# Mutating a minibinder against a mycobacterial TPM domain

The target is a TPM domain-containing protein from Mycobacterium, possibly a single domain of it. Its site spans several strands and the neighboring helices and loops.

Target sequence: MTPAERVVIARAVTKLYNQRGIGLWVVYVKDFGGLTPAKWVENTMRANGFADTEAMLAVATETPEFSFRVPAAVSSGRVVAIEVIRRQRIEPAVSQREWTRAALAAAEGLANLSP

Starting binder, 87 residues: MSEEDKFAFLVAVPLKSGGWRIYAIPLYDEDEPSPVVVAVNGGSPEEREEAVRRARREYRRLPRRIRERIEEFVERLREEVEEEEEE

In silico complex, binder last:
């Protein structure tokens, strides 16, 4: 991942926060150590003291696989829309090893959720 | 290593230009830390500083064995950042 790509991701995430008040963390690792993606995110958010209002996109680049955790305050009443973001946008990007596209899909998907 | 010990710890490395670069250190893998984490805990400097304070509190709760491993990675990360900023 290039420095320019990190800047693009950071801008999208900052825009999301400014527009919707949603804190999104984007994390890349080699693998999830044999855990399911959801369990890995649960462990990592707990270990780092994350608030339950924070979102995370975690990508294991070697597998590849991902988990997109959206806090209940954001996902309540929007479960279908969140699943569309996962299946229609994030999953294809991760499968094609397009890491920046995956991050932008998460940030833009959350920014475009209905009020 | 139990399932509960499998996670990544996030560390913030200060930049000479100001701001932070955040790394994920997987504590279940002997490979190098992943250098790509985009910190997004809000857009304000105050919110970013609060995230750093929170991480420091959680760090102190980790077993000594884990803290020592994190410190080894942090030293290498500081060297990497210094080399990049000298270019």
């Amino acid at each position: 991942m290039t420095p320019a790509e990190r800047v693009v991701i950071a801008r999208a995430v900052t825009k999301l926060y400014n527009q919707r008040g949603i804190g999104l963390w984007v994390v890349y690792v080699k693998d999830f150590g044999g855990l399911t993606p959801a369990k890995w995110v649960e462990n990592t958010m707990r270990a780092n003291g994350f608030a339950d209002t924070e979102a995370m996109l975690a990508v294991a680049t070697e597998t590849p696989e991902f988990s997109f955790r959206v806090p209940a305050a954001v996902s309540s009443g929007r479960v279908v829309a969140i699943e569309v973001i996962r299946r229609q946008r994030i999953e294809p990007a991760v499968s094609q090893r397009e890491w920046t596209r995956a991050a932008l899909a998460a940030a833009e998907g959350l920014a475009n959720l209905s009020p | 290593m139990s399932e509960e010990d499998k996670f990544a710890f996030l560390v913030a490395v200060p930049l000479k230009s100001g701001g932070w670069r955040i790394y994920a250190i997987p504590l279940y893998d002997e490979d190098e830390p992943s250098p790509v984490v985009v910190a997004v805990n809000g857009g304000s400097p105050e919110e970013r500083e609060e995230a750093v304070r929170r991480a420091r509190r959680e760090y102190r709760r980790l077993p000594r064995r884990i803290r020592e491993r994190i410190e080894e990675f942090v030293e290498r990360l500081r060297e990497e950042v210094e080399e990049e900023e000298e270019e």

All structures and outcomes here come from computer prediction, with no experiment behind them. Each mutant is built on, and compared with, the best design so far. Mutations always refer to the binder.

## Mutant 1

Problem: What is the call on Y28->F + G42->M + A51->T: keep, cut or indifferent?

Solution: Cut; predicted binding worsens sharply, with no reliable pose. Binder loop residue Y28 packs against target D31, F32, G33 and W40, hydrogen bonding to W40 and the D31 backbone. Phenylalanine lacks its hydroxyl, a plausible cost, though the other mutations also alter residues near target Y17 and W25.

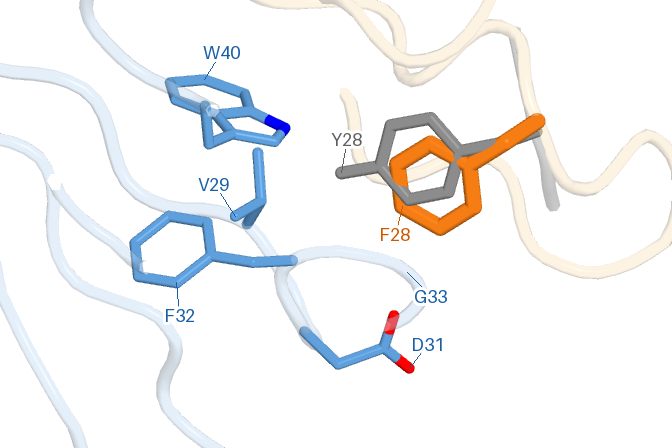
Y28->F beside target D31, F32, G33 and W40, with the old side chain gray, the new one orange and target residues blue. Only one of the repeated predictions is pictured each time, with dashes for its possible hydrogen bonds; the description keeps to bonds found in a majority of the models.

## Mutant 2

Problem: Should N41->R + E47->D be considered a gain-of-binding mutant?

Solution: No, predicted binding is about neutral. Binder loop position 41 trades packing on target W25 for a salt bridge with target E54, while the shorter D47 loses its hydrogen bond to target Y17. Gain and loss may cancel.

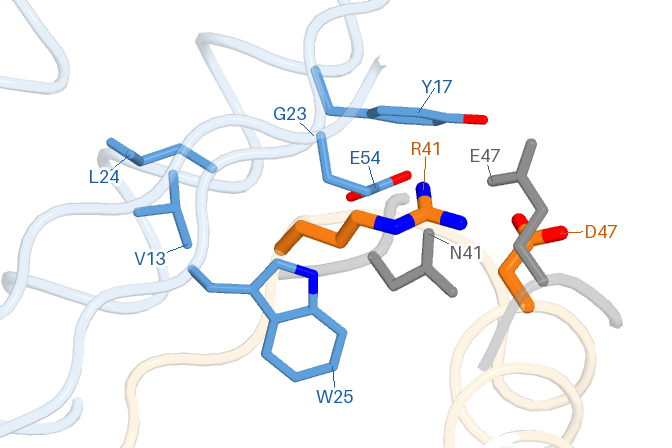
N41->R + E47->D with target Y17, W25 and E54.

## Mutant 3

Problem: Does E4->H + A8->K lose or gain affinity?

Solution: It loses much of its predicted affinity, and its placement becomes uncertain. Binder A8, on the first strand, rests against target W40 while its backbone hydrogen bonds to target T44 and N48. A long, charged lysine probably fits poorly there. The replaced E4 only grazes the target.

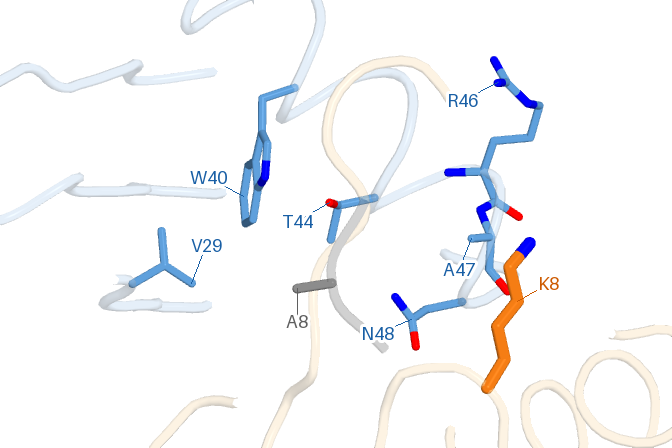
A8->K overlaid on the earlier pose, near target W40, T44 and N48.

## Mutant 4

Problem: Keep, cut or indifferent for L10->H + R48->Y + E58->L?

Solution: Cut; modelled binding is far worse, without a dependable pose. Binder L10 lies against target W25, N48 and F50, a largely aromatic patch that may disfavor polar histidine. Binder helix residue E58, which touches target N48 and G49, changes too, so the cause is unresolved.

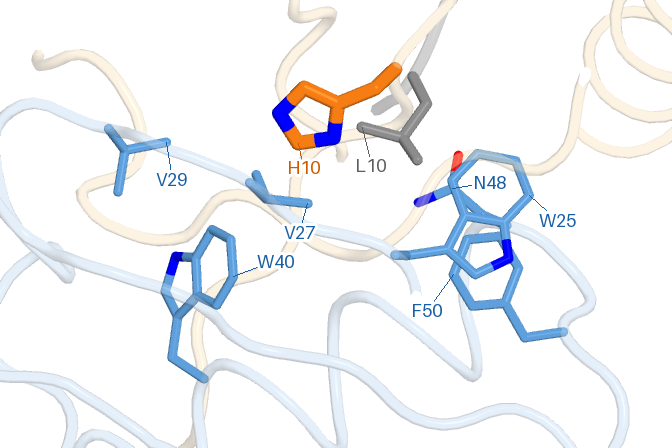
L10->H overlaid on the earlier pose, near target W25, N48 and F50.

## Mutant 5

Problem: Is E3->Q + A8->V + A24->M a gain-of-binding mutant?

Solution: No, it is predicted to lose binding. Binder Q3 and V8 preserve their predecessors' contacts, and M24, on the second strand, reaches target W25, V27 and F50. However, binder K6 loses its backbone hydrogen bond to target N43, and binder L10 stops packing on target N48. The added bulk may displace the first strand.

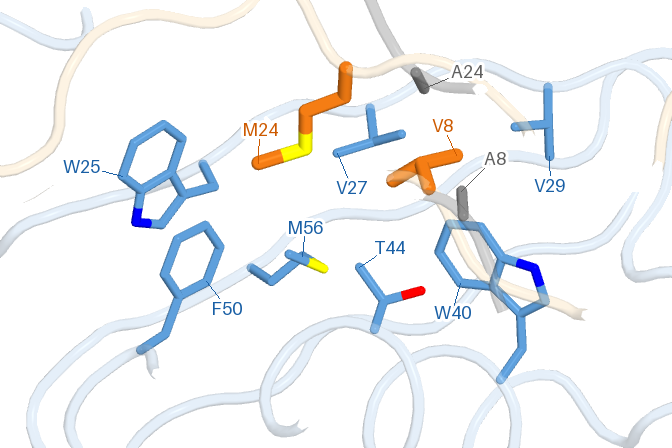
A8->V + A24->M with target W25, V27, W40 and F50.

## Mutant 6

Problem: Which way does affinity move with E3->K + A24->R?

Solution: Predicted affinity falls steeply, leaving no trustworthy pose. Binder E3 sits against target L35, and binder A24 skims target V27 and V29. Lysine may repel nearby target K39, while arginine would bring a charge to nonpolar valines.

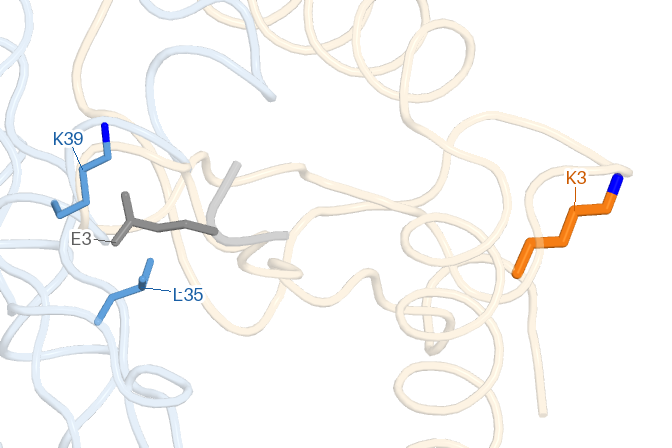
E3->K overlaid on the earlier pose, near target L35 and K39.

## Mutant 7

Problem: Would you keep or cut E3->S + A24->E + V36->T?

Solution: Cut; computed binding is much worse and the pose unreliable. Binder position 24 again receives a charge beside the target valines, now negative. Threonine also adds polarity where binder V36 packs on target Y28, and serine shortens the side chain against target L35. Any could contribute.

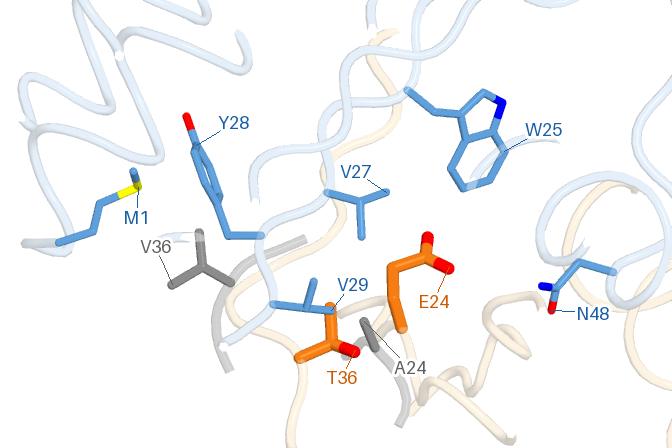
V36->T + A24->E overlaid on the earlier pose, near target V27, Y28 and V29.

## Mutant 8

Problem: Does A8->V + R54->I count as a gain of binding?

Solution: No, predicted binding drops heavily, with no convincing pose. Binder helix residue R54 forms a salt bridge with target E54 and hydrogen bonds to the target G49 backbone; isoleucine's side chain can do neither. Mutant 5 holds a pose with V8, suggesting that losing arginine adds to the damage.

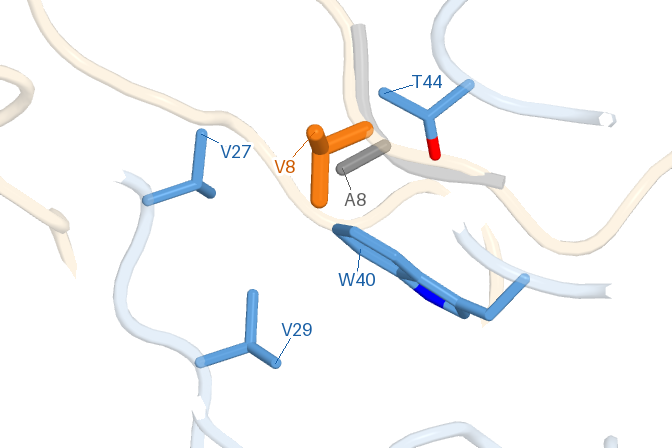
A8->V with target V27, V29, W40 and T44.

## Mutant 9

Problem: Is affinity lost or gained with Y28->A + D31->Q + V40->F?

Solution: Much is lost in the prediction, and the pose is uncertain. Alanine removes the binder ring that lies against target W40 and the neighboring loop. Phenylalanine may also crowd target W25, which binder V40 touches. Binder D31 has no steady contact to lose.

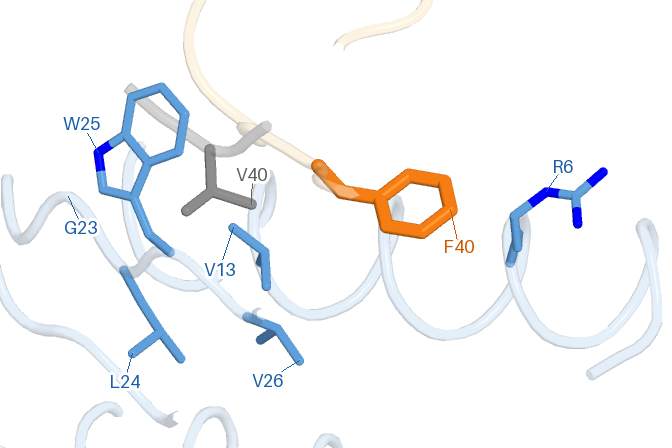
V40->F overlaid on the earlier pose, near target L24, W25 and V26.

## Mutant 10

Problem: What is your verdict on A8->I + E47->L?

Solution: Cut; expected binding is far weaker, with no credible pose. Branched isoleucine may crowd target W40. Leucine cannot hydrogen bond to target Y17, but mutant 2 loses that bond at little net cost, so binder position 8 is the likelier problem.

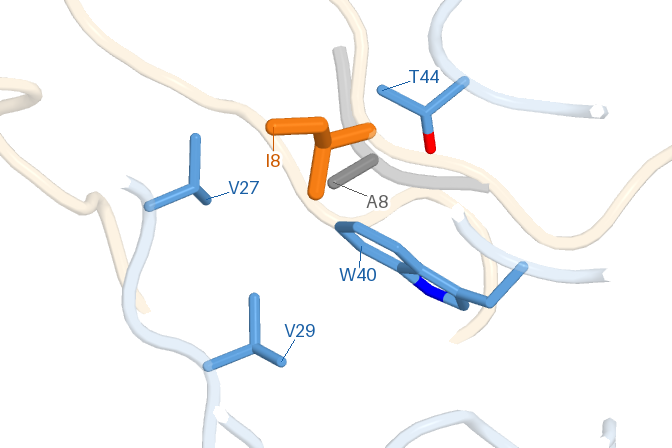
A8->I with target V27, V29, W40 and T44.

## Mutant 11

Problem: Should S34->A + G42->F be considered a gain of binding?

Solution: No, modelled binding declines. In the binder's loop, A34 gains packing on target V29 and V37 on target I9, while F42 loses glycine's faint touch on target Y17. These contacts do not readily explain the decline.

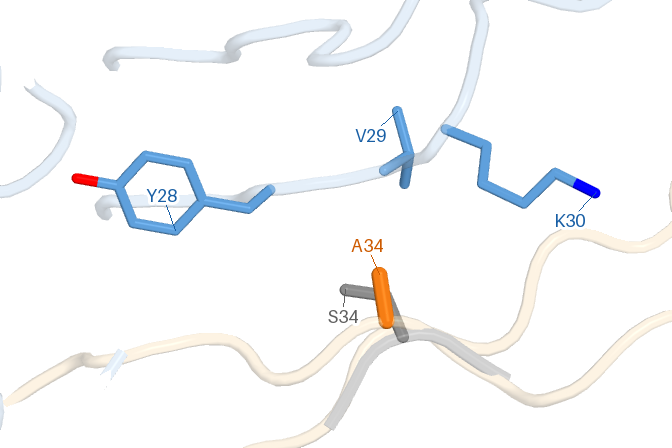
S34->A with target Y28, V29 and K30.

## Mutant 12

Problem: Does Y28->F + G43->S lose or gain affinity?

Solution: It suffers a large predicted loss and has no dependable pose. The binder's tyrosine hydroxyl disappears, as in mutant 1, strengthening the case for its hydrogen bonding. Still, both mutants also replace a binder loop glycine near target Y17.

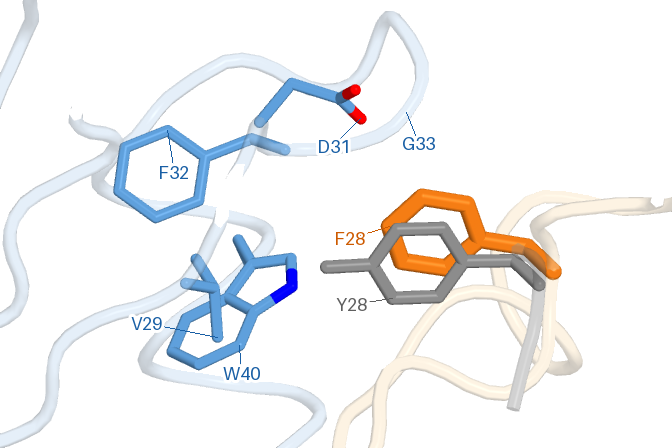
Y28->F with target D31, F32, G33 and W40.

## Mutant 13

Problem: Keep, cut or indifferent for L10->F + N41->P?

Solution: Keep; predicted binding improves greatly, making this the best design so far. Binder F10 retains leucine's contacts and extends to target T44 and M56, apparently filling the hydrophobic patch better. Binder P41 keeps target W25, adds target G23 and may stiffen its loop. Both carry forward, their separate contributions unknown.

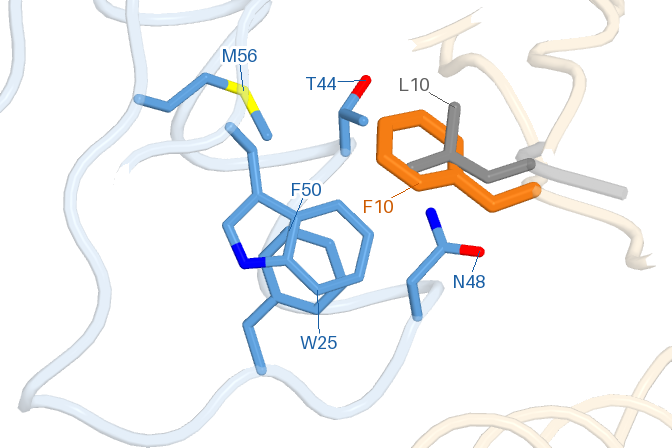
L10->F with target W25, T44, N48, F50 and M56.

## Mutant 14

Problem: Is K6->S + A8->T + G42->A a gain-of-binding mutant?

Solution: No, computed binding falls sharply and placement is unreliable. Binder K6 packs on target L35 and hydrogen bonds to the target G33 backbone, which serine is probably too short to reach. Binder positions 8 and 42 also grow, obscuring the cause.

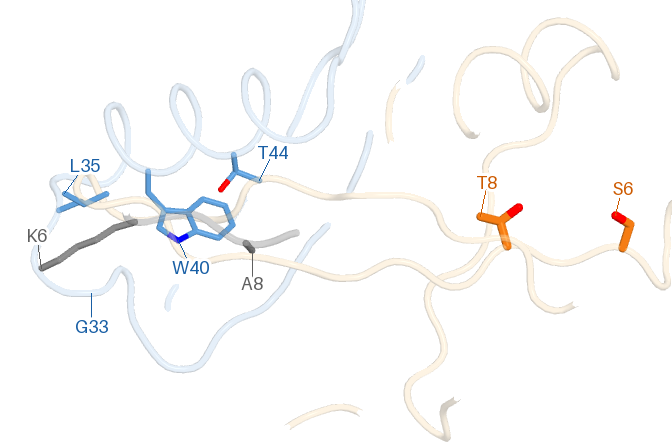
K6->S + A8->T overlaid on the earlier pose, near target G33, L35 and W40.

## Mutant 15

Problem: Which way does affinity move with A8->L + F10->Y?

Solution: Predicted affinity drops a long way, with no secure pose. Leucine enlarges the binder side chain against target W40, while tyrosine may push a hydroxyl into the nonpolar patch around target F50 and M56.

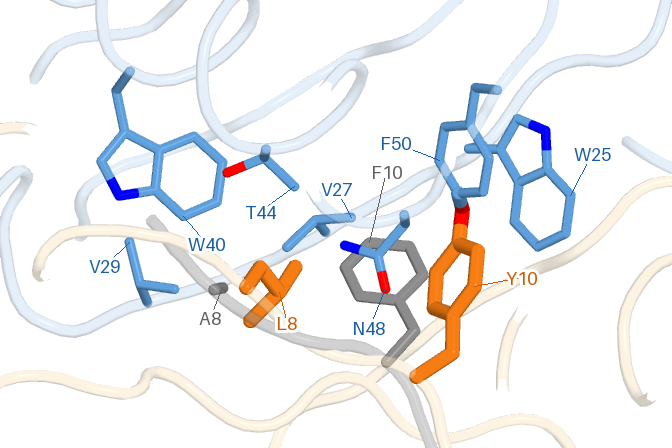
F10->Y + A8->L with target W25, W40 and F50.

## Mutant 16

Problem: Would you keep or cut F7->L + F10->Y?

Solution: Cut; modelled binding is much worse and the pose doubtful. Tyrosine fares badly again, now with binder A8 intact, which points toward its hydroxyl. Yet leucine also removes the binder ring lying on target N43, T44 and A47.

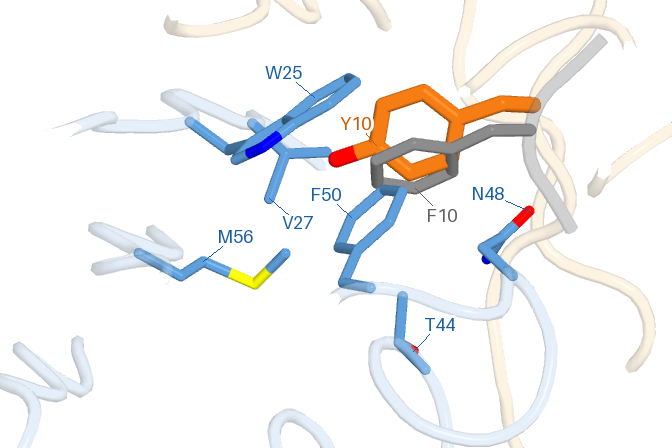
F10->Y with target W25, F50 and M56.

## Mutant 17

Problem: Does S34->E + A39->V + V40->G count as a gain of binding?

Solution: Yes, it is predicted to gain binding, and all these mutations carry forward. Binder V39 keeps the backbone hydrogen bond with target V26 and shifts its packing from that residue to target helix residues I9, A10 and V13. This nonpolar fit plausibly helps, though it is not tested alone. Binder G40 only brushes the target, and E34 makes no steady contact.

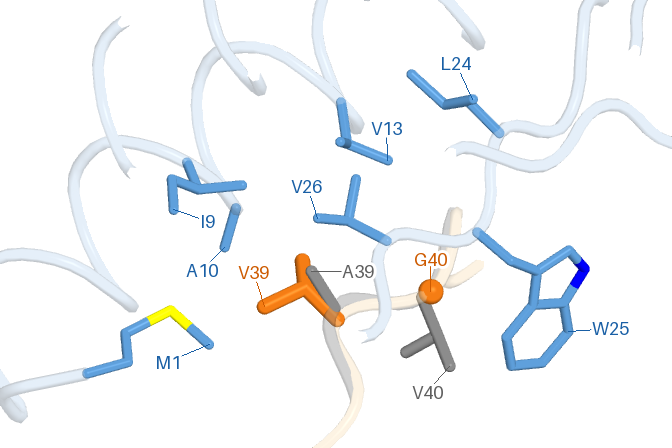
A39->V + V40->G with target I9, A10, V13 and V26.

## What this target wants

The best design overall is mutant 17, carrying L10->F + S34->E + A39->V + V40->G + N41->P. Its interface is confidently modelled, and its predicted binding far exceeds the starting design's.

Final sequence: MSEEDKFAFFVAVPLKSGGWRIYAIPLYDEDEPEPVVVVGPGGSPEEREEAVRRARREYRRLPRRIRERIEEFVERLREEVEEEEEE

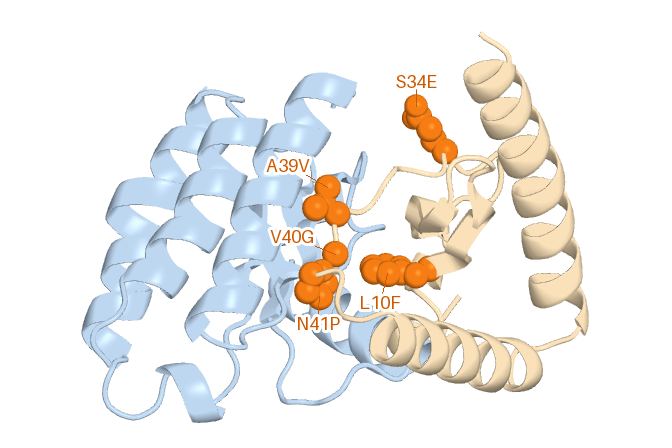
The final complex, with the target pale blue, the binder pale orange and side chains that differ from the start as orange spheres.

The predictions favor a binder strand whose backbone hydrogen bonds to target T44 and N48, with a small alanine at position 8 against target W40 and phenylalanine at 10 against target W25, F50 and M56. In the binder's long loop, they favor valine at 39 against the target helix and proline at 41 on target W25. Binder K6, F7, Y28 and R54 appear worth retaining for their hydrogen bonds, ring packing and salt bridge.

They disfavor larger residues at binder position 8, polar rings at 10, charges at 24 and loss of the hydroxyl at 28. Because every mutant combines mutations, these preferences remain inferences.